The target is an AP2 domain-containing protein from an unclassified Sarcina.

Target sequence, possibly a single domain: MTAKELQKYFKDHLVPSRLYNMKGGHHKNRICLGWDKNRQEWEVYYSEGKAKIGLMQFDNESEACQRMKEEVSTVMELIYGLKIVS

Starting nanobody, numbered sequentially along the chain: QVQLAETGGGLVQPGGARTLSCAASESVSNMYRLGWYRQAPGKPRELVAEILFVGFKRYGDSLKGRFTISRDNAANTVNLQMNNLAPEDTALYYCNALQYEGGEWYDYWGQGTQVTVSS

All structures and outcomes here are computed predictions, not experimental measurements.

Might the S29Y/Y32R mutant be expected to bind the target more poorly than the starting design? Yes, far poorer binding is expected. Both positions lie in the binder's CDR1. S29 makes a backbone-to-backbone hydrogen bond with target G54, while Y32 rests against target M56 and E71 and hydrogen bonds to E71. The mutant has no reliable predicted pose, so its contacts cannot tell us which mutation is responsible. The starting design remains the current lead.

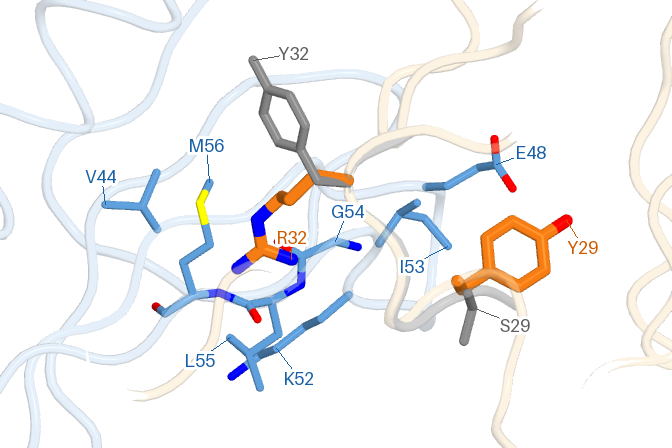
S29Y/Y32R is overlaid on the earlier pose near target E48, I53, G54 and M56, with old side chains gray, new ones orange and target residues blue. The close-ups each come from a single predicted structure, whose polar contacts are dashed; the description keeps to bonds found in a majority of the models.

Would F53L be predicted to disrupt binding? Yes, severely. The binder's F53, in CDR2, nestles among target Y45, Y46, I53, G54, M56 and E71. With leucine there, the binder cannot be placed with confidence. Leucine is still hydrophobic, which suggests that this site needs the size or flat face of an aromatic ring.

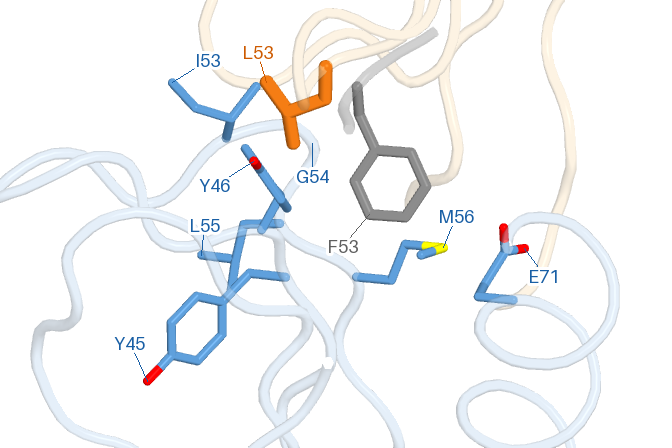
F53L is overlaid on the earlier pose among target Y45, Y46, I53, G54, M56 and E71.

Would S29T be expected to hurt how this binder sticks to the target? No, it should help. Threonine keeps the backbone hydrogen bond to target G54 and adds contact with target I53. Its extra methyl group probably gives that hydrophobic neighbor something to lean on. The S29T mutant becomes the current lead.

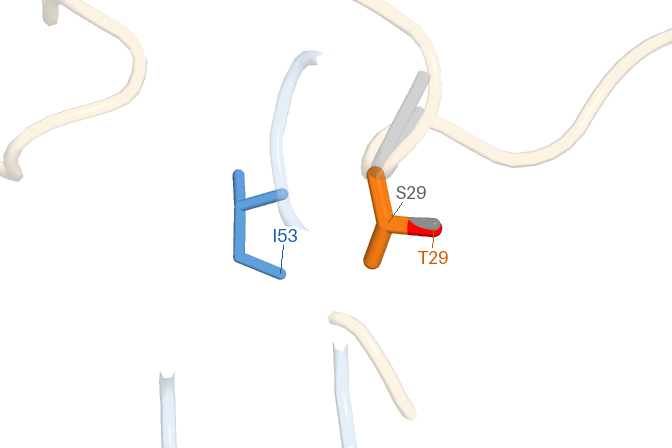
S29T is shown beside target I53.

Might Y100R be expected to bind more poorly than the current lead? Yes, the predicted loss is large. The binder's Y100, in CDR3, lies against target M56 and F58, and the arginine mutant yields no trustworthy pose. A flexible, charged side chain is probably a poor substitute for a ring on this nonpolar patch.

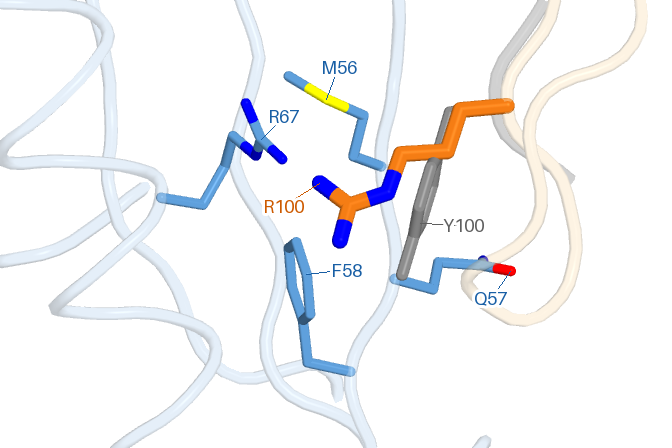
Y100R is overlaid on the earlier pose near target M56, Q57, F58 and R67.

Would V54Y disrupt binding in the prediction? No, computed binding is about the same. The binder's V54, in CDR2, touches target I31, Y46 and V75, and tyrosine touches the same residues. There seems to be room for a larger side chain, but no reward for this one. The current lead keeps its valine.

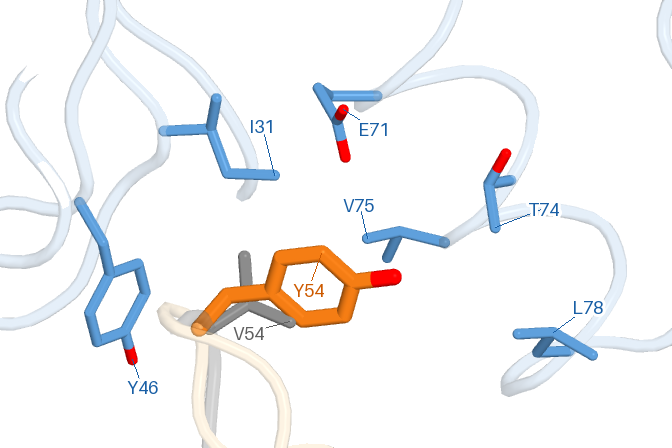
V54Y is shown with target I31, Y46 and V75.

Would F53W/F56I be expected to weaken the binder's hold? Yes, it is predicted to hurt. On the binder's CDR2, W53 keeps the target neighbors that phenylalanine had, and I56 still meets the helical target residues L78 and I79. The contacts therefore do not explain the decline. Tryptophan may fit less comfortably, or isoleucine may cover the helix less well, but this mutant cannot separate the two.

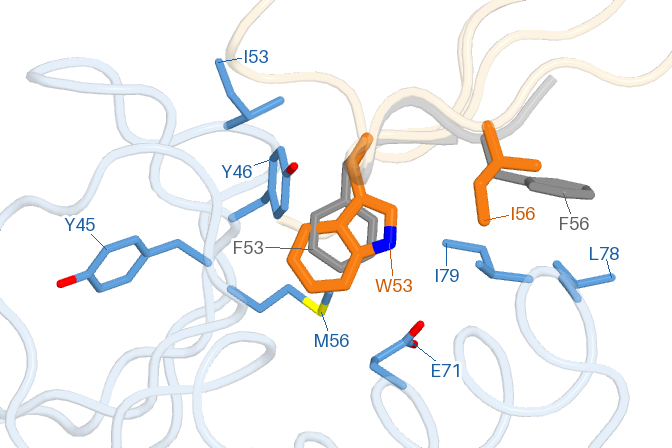
F53W/F56I is shown with target Y45, Y46, I53, M56, E71, L78 and I79.

Might F53Y/Y100K be expected to bind more poorly? Yes, much more poorly, and the modelled pose shifts. The binder's Y53 hydrogen bonds to target E71 and touches Y46 and V75, but leaves Y45, I53, G54 and M56. Binder K100 gives up target M56 and F58 and only grazes T74.

The shift also separates binder T29 from target G54, binder Y32 from target M56, and binder F56 from target L78. In exchange, binder Y32 reaches target T74 and L78, and binder L52 reaches L78. These gains apparently fail to make up for the lost contacts, and either mutation could be driving the move.

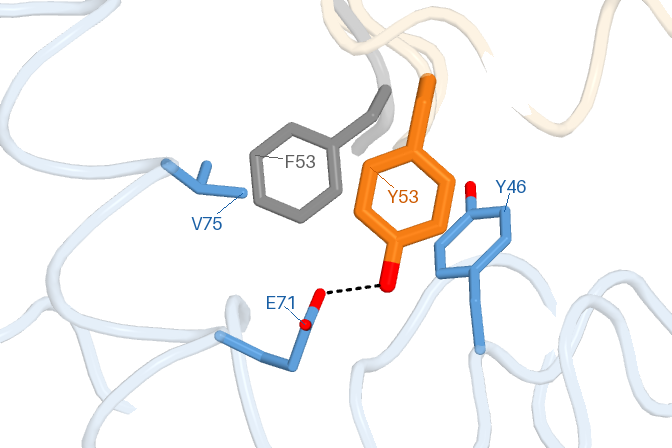
F53Y is shown near target Y46, E71 and V75, with the old binder overlaid on the new pose.

Would Y100V be predicted to disrupt binding? Yes, badly, and no dependable pose emerges. Valine is nonpolar but probably too short to cover target M56 and F58 as the binder's tyrosine does. Together with Y100R, this suggests that the patch favors a broad ring, and that avoiding charge is not enough.

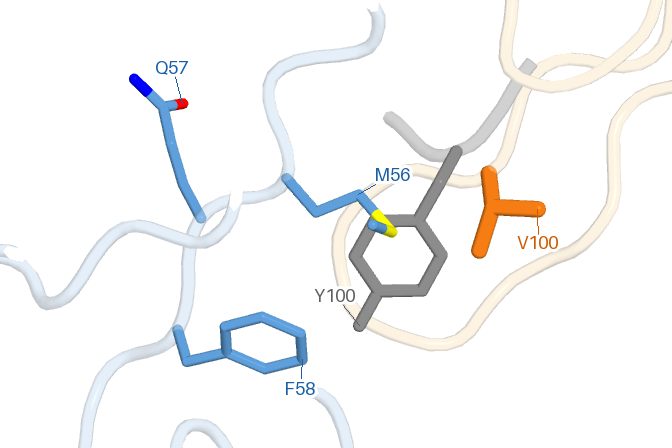
Y100V is overlaid on the earlier pose near target M56, Q57 and F58.

Would F53V/F56Y be expected to hurt binding? Yes, it is predicted to hurt a great deal. The mutations replace the binder's ring beside target Y46 and I53 and add a hydroxyl to the ring on target L78 and I79. The resulting pose is too uncertain to read. The earlier F53L result makes valine the likelier cause, although this pair does not isolate it.

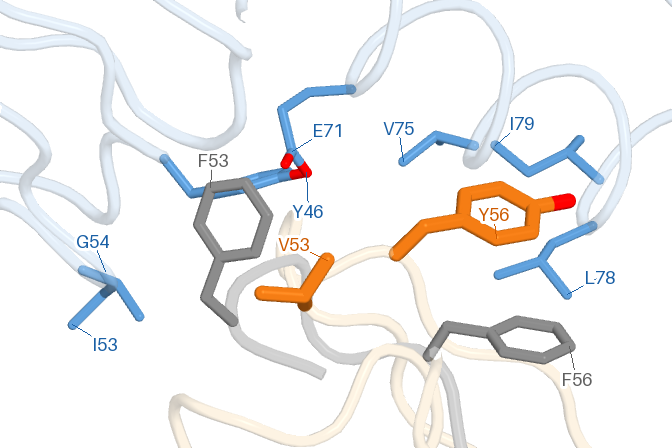
F53V/F56Y is shown with target Y46, I53, G54, L78 and I79.

Might T29R be expected to bind more poorly? Yes, far poorer binding is predicted. Yet the binder's R29 keeps both the contact with target I53 and the backbone hydrogen bond to G54, so the contacts offer no explanation. One possibility is that positive charge is unwelcome beside this lysine-rich stretch of the target.

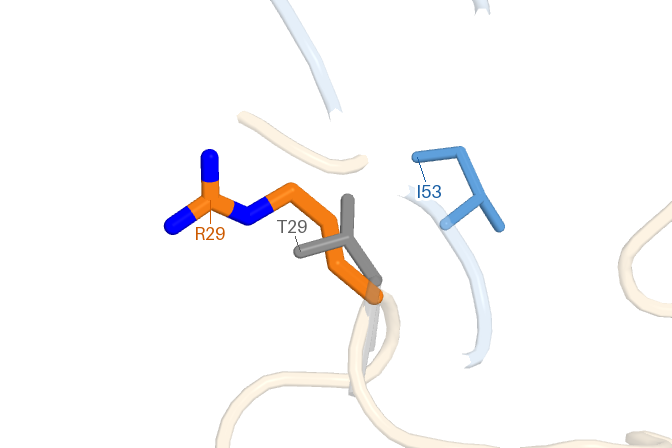
T29R is shown beside target I53.

Would F53L/V54S disrupt the modelled binding? Yes, the predicted loss is large, and the binder again lacks a convincing pose. Serine puts a small polar group where the binder's valine met target I31, Y46 and V75. However, F53L alone already brings a large loss, so we learn little about serine itself.

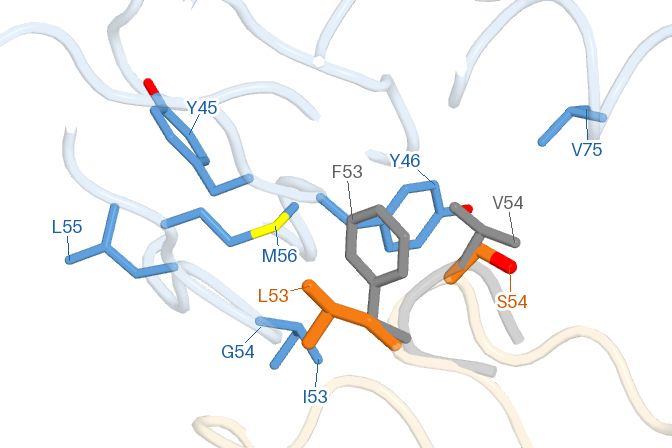
F53L/V54S is overlaid on the earlier pose near target Y45, Y46, I53, M56 and V75.

Would T29Y/N30S be expected to hurt how the binder sticks? No, there is likely no real effect. The binder's Y29 keeps its contacts with target I53 and G54, adds A51, and hydrogen bonds to E48. Meanwhile, R71 in the binder's framework loses its salt bridge to that same E48, so gain and loss may cancel. Binder position 30 only brushes target G54 with either residue. The current lead still carries S29T alone.

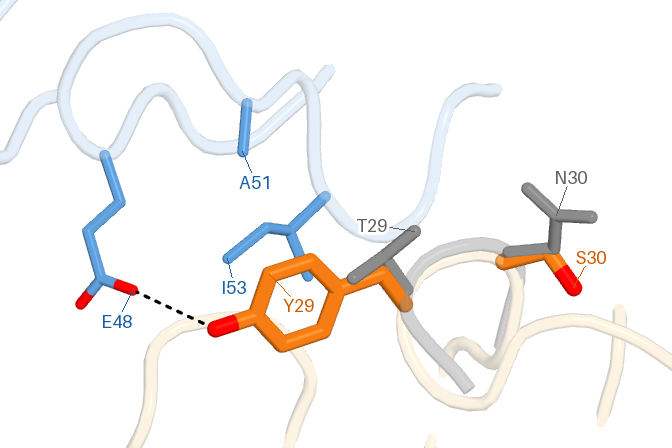
T29Y/N30S is shown with target E48, A51 and I53.

Might F56Y/Y100W be expected to bind more poorly? No, it should bind better. The binder's Y56 stays on target L78 and I79. Binder W100 keeps target M56 and F58 and adds a hydrogen bond to the backbone of Q57. Tryptophan offers both a broad nonpolar face and a ring NH donor, which plausibly suits this spot, but neither mutation is tested alone and the credit belongs to the pair. Both join S29T in the current lead.

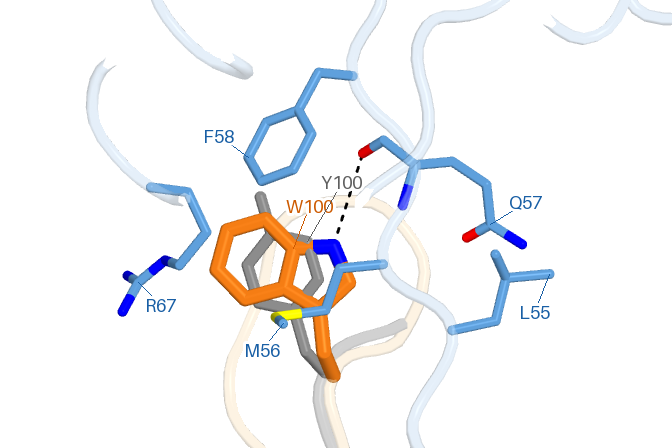
Y100W is shown with target M56, Q57 and F58.

Would Y32F be predicted to disrupt binding? Yes, substantially. The binder's F32 still rests against target M56 and E71, but without a hydroxyl it cannot hydrogen bond to E71. Since that hydroxyl is the only chemical difference, the bond appears important, perhaps because the carboxylate needs a polar partner when the binder covers it.

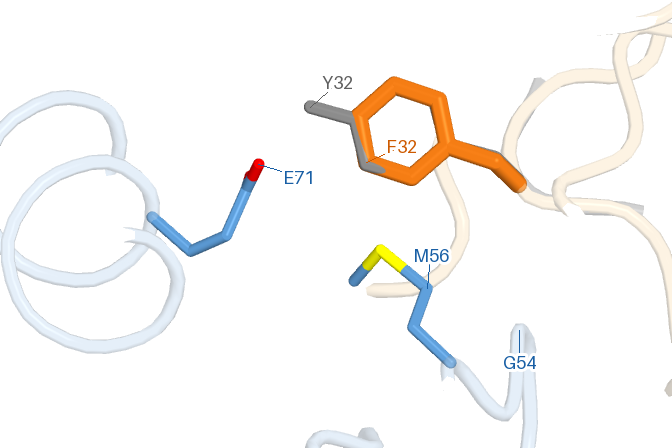
Y32F is shown with target G54, M56 and E71.

Would Y32R be expected to hurt binding? Yes, it is predicted to hurt considerably. The binder's R32 forms a salt bridge with target E71 but loses contact with target M56, as does binder F53. Read alongside Y32F, this suggests that tyrosine does two jobs, covering M56 and bonding to E71, and that each substitute manages only one.

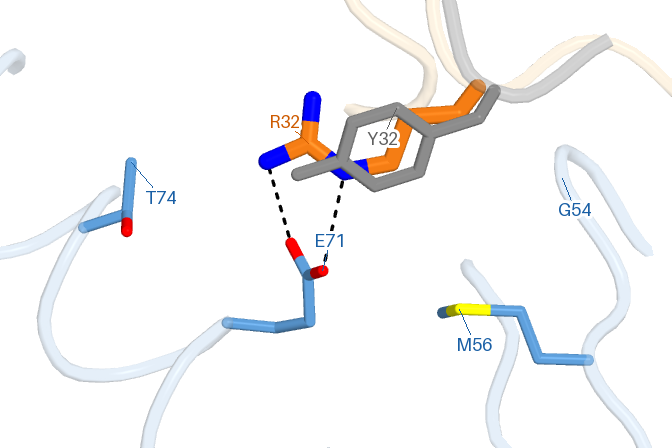
Y32R is shown with target G54, M56, E71 and T74.

Might V54W/Y56I be expected to bind more poorly? Yes, poorer binding is expected. The binder's W54 keeps target I31, Y46 and V75, adds T74, and hydrogen bonds to E71, while binder I56 remains on target L78 and I79. These contacts do not account for the drop. Both mutants with isoleucine at binder position 56 fare worse, hinting that a ring is preferred there, but each also introduces a tryptophan nearby.

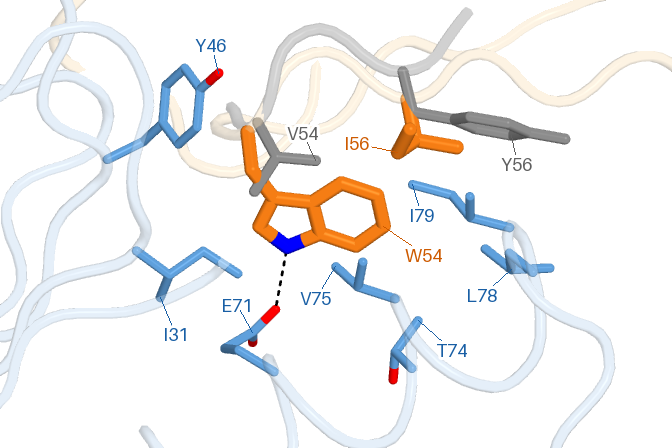
V54W/Y56I is shown with target I31, Y46, E71, T74, V75, L78 and I79.

Would M31F/V54T disrupt binding in the prediction? No, computed binding looks essentially undisturbed. Position 31, in the binder's CDR1, only skims target G54 before and after. Binder T54, shaped much like valine, keeps target I31, Y46 and V75. Elsewhere, binder Y56 gains contact with target V75 and binder W105 loses target M56, changes that may offset each other. Neither mutation is carried forward.

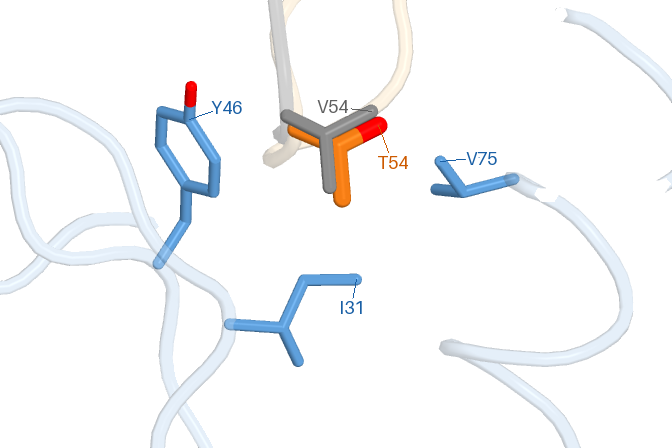
V54T is shown with target I31, Y46 and V75.

The best design overall is S29T/F56Y/Y100W. It is predicted to bind better than the starting nanobody, with moderate confidence in the modelled interface.

Final sequence: QVQLAETGGGLVQPGGARTLSCAASESVTNMYRLGWYRQAPGKPRELVAEILFVGYKRYGDSLKGRFTISRDNAANTVNLQMNNLAPEDTALYYCNALQWEGGEWYDYWGQGTQVTVSS

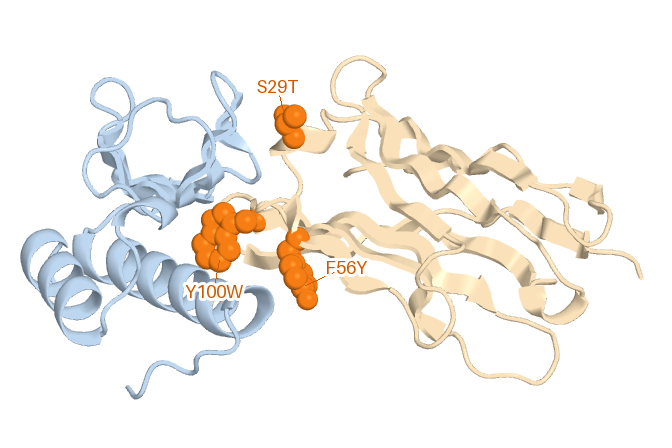
The final complex is shown with the target pale blue, the binder pale orange and the side chains that differ from the start as orange spheres.

The predictions favor a binder that lays aromatic rings over this target's largely hydrophobic surface and adds a few well-placed hydrogen bonds. Binder position 53 does best with phenylalanine, set among target Y45, Y46, I53, G54, M56 and E71. Binder position 32 favors tyrosine, which both covers target M56 and bonds to E71. Binder position 100 favors a large aromatic on target M56 and F58, with tryptophan also reaching the Q57 backbone, while binder W105 adds further contact with M56.

Around this core, the predictions favor threonine at binder position 29, against target I53 and G54, and probably a ring at binder position 56, on target L78 and I79. Binder R71 supplies a salt bridge to target E48. Binder position 54 is more forgiving, accepting valine, tyrosine or, alongside M31F, threonine, and binder positions 30 and 31 seem to contribute little.

The predictions argue against smaller aliphatic side chains at binder positions 53 and 100, removing the hydroxyl at 32, and positive charge at 29, 32 or 100. They also caution that a new hydrogen bond or salt bridge may gain nothing when it displaces contacts the binder already has.